Target, a DUF4911 domain-containing protein: MQSANKPATTSSHTIPMDVLLDIIRILFNNSLHWQVEGINEQEGTLLVQITHHQGNPKHQKALQNIIGILGDYNYYVKGTPQNEAIDY

Starting antibody Fv, with heavy (HC) and light (LC) chains each numbered sequentially: VH: EVQLVQSGAEVKKPGSSVKVSCKASGYTSKKDRLSWVRQAPGQGLEWMGVIVTIKGTTNYAQKFQGRVTITADESTSTAYMELSSLRSEDTAVYYCARAEYFRIDYLAYWGQGTLVTVSS VL: NFMLTQPHSVSESPGKTVTISCTRSSGSINIYNVQWYQQRPGSAPTTVIYEDDKRPSGVPDRFSGSIDSSSNSASLTISGLKTEDEADYYCQSYDNSVRGVVFGGGTKLTVL

Folding the sequences together gives this model.
């Protein structure tokens, strides 16, 4: 395990199996540390903890790409998120 | 690999509509993003909108909102872009371009383009 | 909502090196990947760089991409220029706030 003196931030993400390989590829290619924290077989998802260093631009970019993939998956594949009530 | 084949060139009058088709062959996913991009003569590339066919969800560039409709027919692996209320400045080559669902920002596959000419 | 600004045209002699810039107007260039497309007259765009600095199979290694965080820009560098490199070049990124693709204005490369 690599020892680092820079600040690290850990975040949890629910990752659908449909995009799992591509997210793992991003994590691997950018040397982010990650750990499976849970499996939801009924929903077909994994709970994954990702650790990144705030001073590392590659880590920041990779995490933003992952967040974007998950957001667009929810919007285009699972349906439009119900973020706010429509105000008439 | 994925190949995208578009319908042929069209000549249209101002005020009419045009519907361009884009047929995919090879491996594709219903979760892939199919975008439409146009290019007026001598001008740059302009993104028009996208469809993801599994739910038919679309997202249109603000400039085209209200005039563009993107649809898909999964039984024929064909997507369509319809542009209404045509004007001379809509004369352009229209491209379909496809991104794999896990790469939200990379248009890896392009159709050959369809010239739409709007003239009287 | 941001723009990607490219020089309108660049020119250089065969065998030399040219760099085409792509500057993001707001927000960090590092947020999303930058792609570069080559377009020859009468043809559809083809990818020469994806994910900032990666080349698709068949693209010569004299094409390279880079990101400069301090100037908030991406660059396409073409070394050993050949006359067949004469084309239009577009950078492209993604705007998550509107879930849409953003193209740069394009750069006409002339090889003199």
């Amino acid at each position: 395990m690599q020892s680092a003196n820079k600040p690290a931030t850990t975040s949890s993400h629910t990752i659908p199996m449909d995009v799992l390989l591509d997210i793992i590829r991003i994590l691997f290619n950018n040397s982010l540390h990650w750990q499976v924290e849970g499996i939801n077989e009924q929903e077909g998802t994994l709970l994954v903890q990702i650790t990144h260093h705030q001073g590392n631009p590659k880590h920041q970019k990779a995490l933003q790409n992952i967040i974007g993939i998950l957001g667009d998956y929810n919007y285009y594949v699972k349906g439009t998120p119900q973020n706010e009530a429509i105000d008439y | 690999e994925v190949q995208l084949v578009q319908s042929g060139a069209e000549v249209k009058k101002p005020g009419s509509s045009v519907k361009v088709s884009c047929k995919a062959s090879g491996y594709t996913s219903k979760k892939d993003r199919l975008s439409w991009v146009r290019q007026a003569p001598g001008q740059g590339l302009e993104w028009m909108g996208v469809i993801v066919t599994i739910k038919g969800t679309t997202n249109y560039a603000q400039k085209f909102q209200g005039r563009v409709t993107i649809t898909a027919d999964e039984s024929t692996s064909t997507a369509y872009m319809e542009l209404s209320s045509l004007r001379s400045e809509d004369t352009a080559v229209y491209y379909c371009a496809r991104a794999e669902y896990f790469r939200i920002d990379y248009l890896a596959y392009w159709g050959q383009g369809t010239l739409v000419t709007v003239s009287s | 909502n941001f723009m990607l600004t490219q020089p309108h045209s660049v020119s250089e002699s065969p065998g030399k090196t040219v760099t085409i810039s792509c500057t993001r107007s707001s927000g960090s260039i590092n947020i999303y990947n930058v792609q570069w497309y080559q377009q020859r007259p009468g043809s559809a765009p083809t990818t020469v760089i994806y994910e900032d600095d990666k080349r698709p199979s068949g693209v010569p290694d004299r094409f390279s991409g880079s990101i400069d965080s301090s100037s908030n820009s991406a660059s396409l560098t073409i070394s050993g220029l050949k006359t067949e490199d004469e084309a239009d070049y577009y950078c492209q990124s993604y705007d998550n706030s509107v879930r849409g693709v953003v193209f740069g204005g394009g750069t006409k490369l002339t090889v003199l």

Every structure and outcome here comes from comparing computed predictions, not from measurement.

Q: LC N30 grazes target K61, and LC D52 forms a salt bridge with it. Is LC N30T/D52R likely to hurt the interaction?

A: Yes, predicted binding is much weaker, so the starting antibody remains the working design. The variant cannot be placed reliably on the target. Arginine may repel the lysine that aspartate attracted, though the two replacements aren't tested separately.

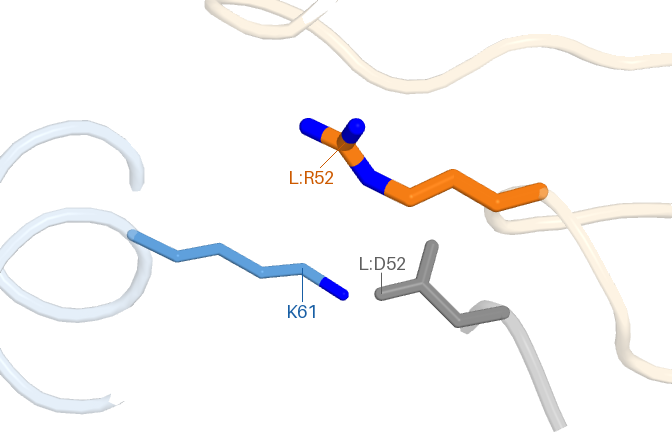
LC D52R beside target K61, with the old side chain gray, the new one orange and the target blue. Dashes in these pictures mark polar contacts in a single prediction; the text follows the consensus of the predictions, so the two can differ.

Q: LC I31 and N33 lightly touch the target helix around K61 and N65, while LC N96 skims target G68 and D72. Could LC I31G/N33Y/N96Y cost the binder some grip?

A: No, the modelled grip tightens, and this becomes the working design. LC Y33 rests against target K61 and N65, LC G31 grazes target Q64, and LC Y96 has no lasting contact. The broad ring at position 33 is a plausible contributor, but the gain belongs to the trio.

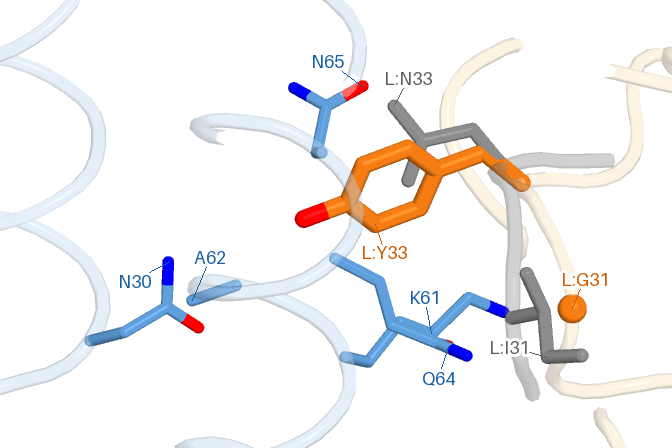
LC N33Y and I31G with target N30, K61, A62, Q64 and N65.

Q: HC K55 leans on target V77. What consequence does HC K55R have for binding?

A: Essentially none is predicted, and lysine stays. Arginine touches target K78 as well as V77, so either long, positive side chain seems adequate.

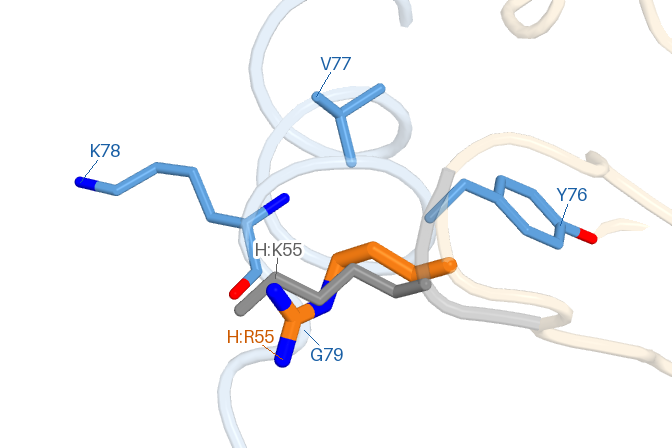
HC K55R with target Y76, V77, K78 and G79.

Q: HC F102 sits against target D22 and I69, while HC I104 has no stable contact. Does HC F102P/I104D raise binding?

A: It doesn't; predicted binding is about flat, and the variant is set aside. The binder shifts, and neither new residue holds onto the target. HC R33 also loses its packing against target D72, as does LC Y33 against target N65. The contacts don't explain why this costs so little.

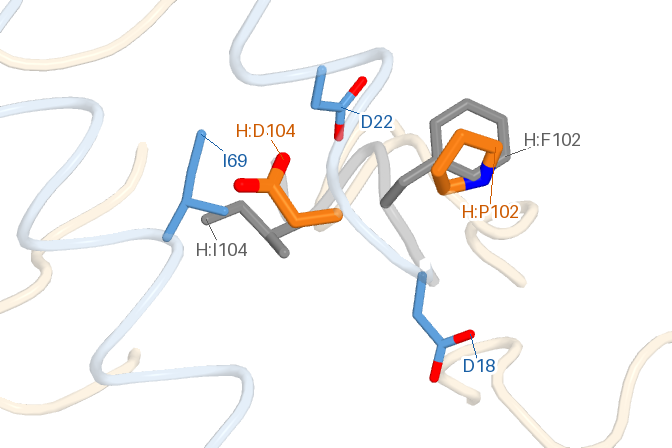
HC F102P/I104D with target D18, D22 and I69, the old binder overlaid on the new pose.

Q: LC Y33 lies against target K61 and N65. What does LC Y33R do to affinity?

A: It reduces predicted affinity, so tyrosine stays. Arginine only brushes target N65. It probably gives up the ring's packing while bringing an unwelcome positive charge near target K61.

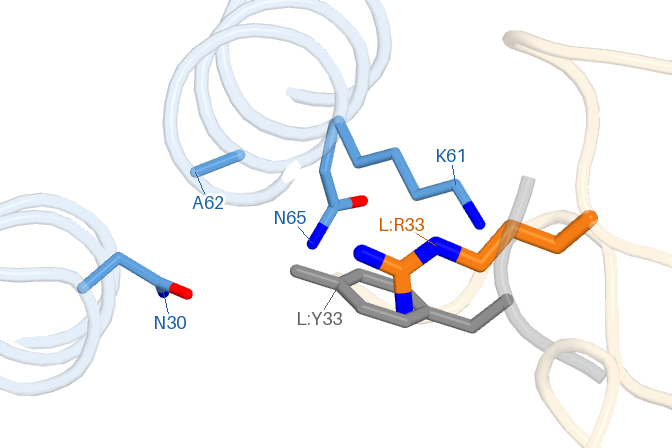
LC Y33R with target N30, K61, A62 and N65.

Q: HC F102 contacts target D22 and I69. How does HC F102M affect the favorability of binding?

A: The computed favorability hardly moves, and phenylalanine is kept. Methionine retains both contacts and reaches target V19, suggesting that a flexible hydrophobic chain can stand in for the ring in this design.

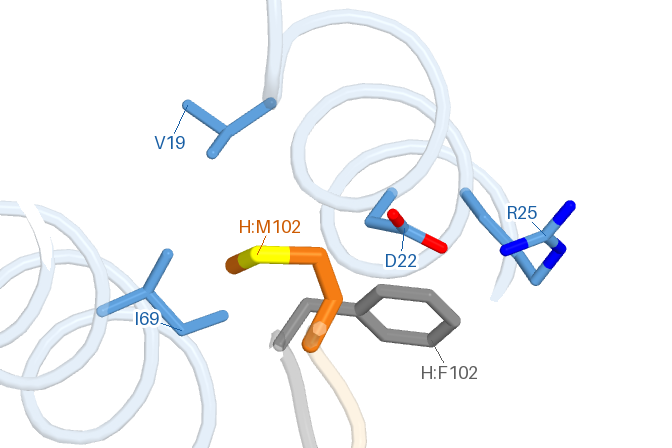
HC F102M with target V19, D22, R25 and I69.

Q: HC K30 has no regular partner on the target, while HC K31 forms a salt bridge with target D18. Is HC K30L/K31Y likely to hurt the interaction?

A: No, it is predicted to help, and both replacements join the working design. HC Y31 hydrogen-bonds to target D18 and packs against D18 and V77, while HC L30 stays unengaged. HC F102 also gains a backbone hydrogen bond to target D22. Tyrosine may suit this spot by serving both a polar and a hydrophobic neighbor.

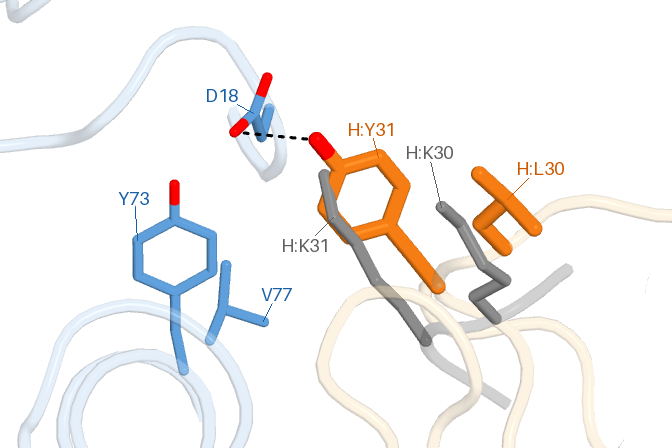
HC K30L/K31Y with target D18, Y73 and V77.

Q: HC Y106 makes no sustained contact with the target. Could HC Y106Q loosen the binder's grip?

A: No, the predicted grip tightens, and glutamine is carried forward. It makes no sustained contact either, but LC Y33 gains a hydrogen bond to target N30 and a backbone hydrogen bond to target N65. The effect looks indirect, perhaps through how neighboring loops settle.

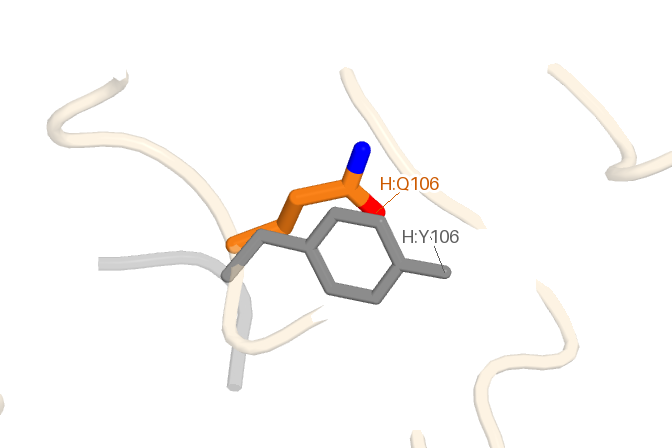
HC Y106Q, with no target residue near enough to draw.

Q: LC Y33 now engages target N30, K61 and N65, and LC Y96 rests on target G68 and D72. What follows from restoring both asparagines with LC Y33N/Y96N?

A: Modelled binding becomes much weaker, so the tyrosines stay. LC N33 manages only a hydrogen bond to target N65, and LC N96 hardly reaches target G68. The smaller side chains probably cannot cover the helix as the rings do.

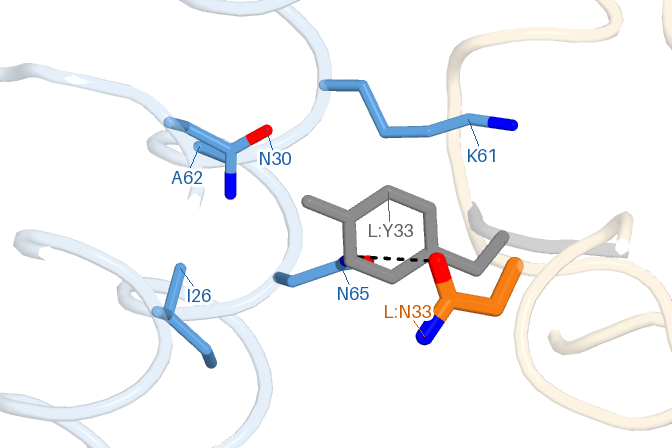
LC Y33N with target I26, N30, K61, A62 and N65.

Q: Alongside those same tyrosine contacts, LC R99 forms a salt bridge with target D72 and touches Y75. Does LC Y33W/Y96F/R99N raise binding?

A: It doesn't; it lowers predicted binding and is dropped. LC W33 covers target K61, A62 and N65 without tyrosine's hydrogen bonds, LC F96 meets target Q64, and LC N99 finds no partner. The binder shifts, losing HC V50, V52 and K55 contacts around target Y76 and V77. Keeping aromatic rings apparently cannot make up for the lost polar links.

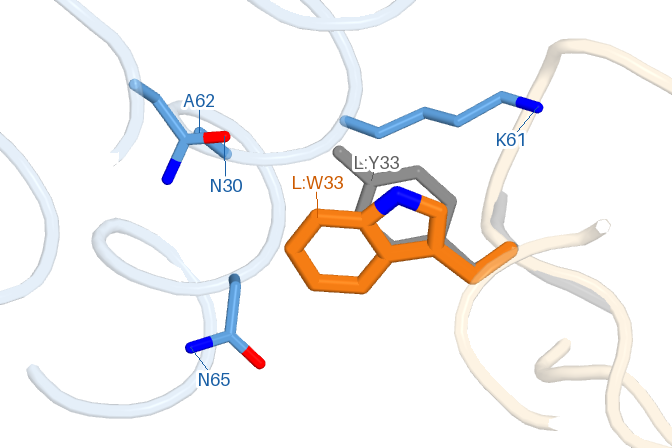
LC Y33W with target N30, K61, A62 and N65, the old binder overlaid on the new pose.

Q: HC T58 skims target Y75 and Y76. HC F102 now nestles among target V19, D72, Y73 and V77, and HC R103 touches target D22 near the like-charged R25. What does HC T58A/F102N/R103Y do to affinity?

A: It sharply reduces predicted affinity, and the working design stands. HC A58 grazes target Y76, HC N102 hydrogen-bonds to target D22, and HC Y103 meets target I26. Losing the phenylalanine's packing may be to blame. Its removal was tolerated earlier, but the ring had not then settled into this largely hydrophobic patch.

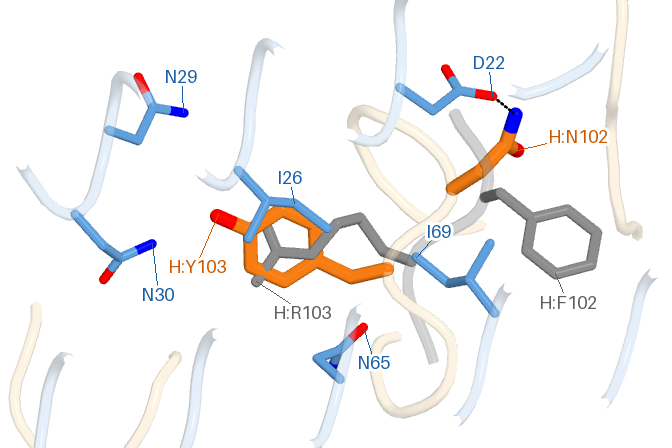
HC F102N/R103Y with target D22, I26, N29, N30, N65 and I69, the old binder overlaid on the new pose.

Q: HC Y101 lies on target L21 and D22, LC G31 brushes target Q64 and N65, and LC Y33 holds target N30, K61 and N65. How does HC Y101E with LC G31L/Y33D affect the favorability of binding?

A: The computed favorability falls steeply, so none is kept. Salt bridges form from HC E101 to target R25 and from LC D33 to target K61, while LC L31 grazes target Q64. However, the binder moves, and LC Y32 loses its backbone hydrogen bond to target K61. Charge pairs, which compete with water, may be poor compensation for two packed rings.

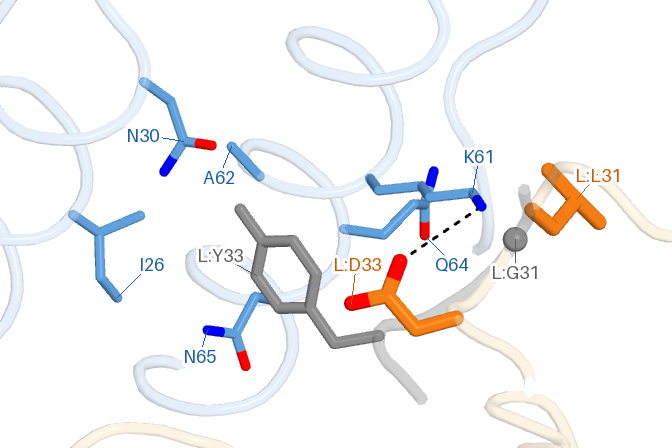
LC G31L/Y33D with target I26, N30, K61, A62, Q64 and N65.

Q: HC S29 has no stable contact, HC Y101 rests on target L21 and D22, and LC N30 just reaches target K61. Is HC S29R/Y101G with LC N30E likely to hurt the interaction?

A: No, it is expected to help, and this becomes the working design. HC R29 packs against target L21 and forms a salt bridge with D22, despite the target's nearby R25. HC G101 only grazes target D22, and LC E30 pairs with target K61. Arginine seems to take over the tyrosine's place, although the individual contributions are unresolved.

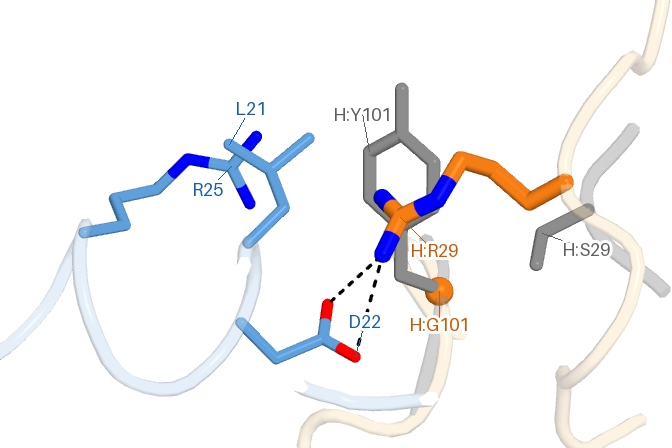
HC S29R/Y101G with target L21, D22 and R25.

Q: HC L30 is unengaged, HC F102 fits among target V19, D72, Y73, Y76 and V77, and LC G31 skims target K61, Q64 and N65. Could HC L30R/F102Y with LC G31K cost some grip?

A: Yes, the modelled grip loosens greatly, and the variant is discarded. HC Y102 keeps the backbone hydrogen bond to target D22 but packs only against V19 and Y73. HC R30 and LC K31 add no contacts, and LC E30 loses its salt bridge. The added hydroxyl may fit the patch poorly, and the new lysine may disturb charge pairing at target K61.

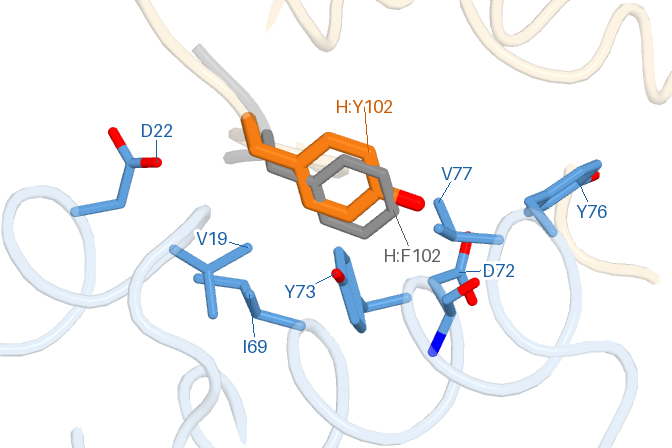
HC F102Y with target V19, D22, I69, D72, Y73, Y76 and V77.

Q: HC N59 touches target Y76, LC D52 forms a salt bridge with target K61, and LC K54 rests on target N29 near K58. What consequence does HC N59Q with LC D52A/K54L have?

A: Predicted binding becomes much weaker, leaving the working design unchanged. HC Q59 adds a hydrogen bond to target Y75, but LC L54 disengages and LC A52 touches target K61 without balancing its charge. Backbone hydrogen bonds from LC I29 and Y32 to that lysine also vanish, so the unravelling of this network is a likely cause.

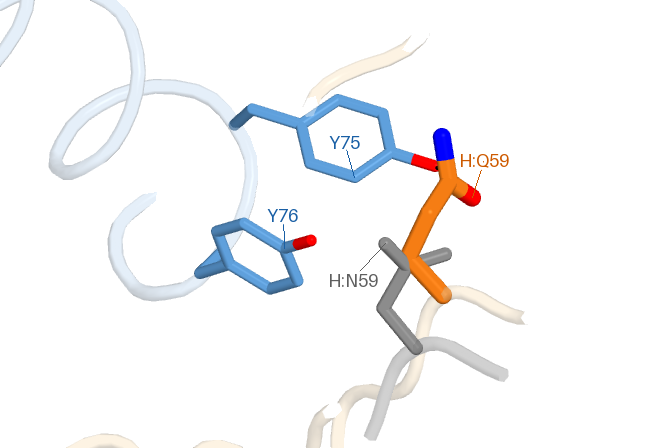
HC N59Q with target Y75 and Y76.

The best design overall carries HC S29R/K30L/K31Y/Y101G/Y106Q and LC N30E/I31G/N33Y/N96Y, and is predicted to bind far better than the start: VH: EVQLVQSGAEVKKPGSSVKVSCKASGYTRLYDRLSWVRQAPGQGLEWMGVIVTIKGTTNYAQKFQGRVTITADESTSTAYMELSSLRSEDTAVYYCARAEGFRIDQLAYWGQGTLVTVSS VL: NFMLTQPHSVSESPGKTVTISCTRSSGSIEGYYVQWYQQRPGSAPTTVIYEDDKRPSGVPDRFSGSIDSSSNSASLTISGLKTEDEADYYCQSYDYSVRGVVFGGGTKLTVL

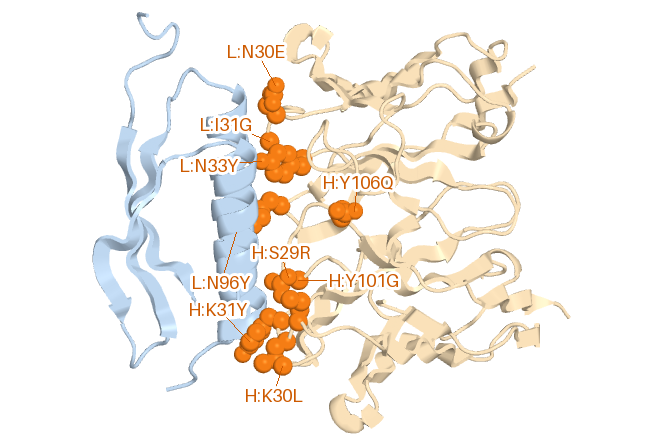
The final complex, with the target pale blue, the binder pale orange and side chains that differ from the start as orange spheres.

The predictions favor a binder that surrounds target K61 with acidic side chains at LC 30 and 52, backbone hydrogen bonds, and a tyrosine at LC 33 that both packs and hydrogen-bonds. The target's acids are met by arginines: HC R29 for D22, and HC R33 and LC R99 for D72.

They also favor hydrophobic cover around target V19, Y73, Y76 and V77, supplied by HC F102, Y31, V50 and V52. Glutamine is preferred to tyrosine at HC 106, even without direct contact.

The changes to avoid, mostly inferred from combined replacements, are adding positive charge near target K61, removing the salt bridges of LC D52 or R99, replacing LC Y33, and making HC 102 more polar once its ring is seated. A new salt bridge or hydrogen bond need not improve predicted binding if established contacts are lost along the way.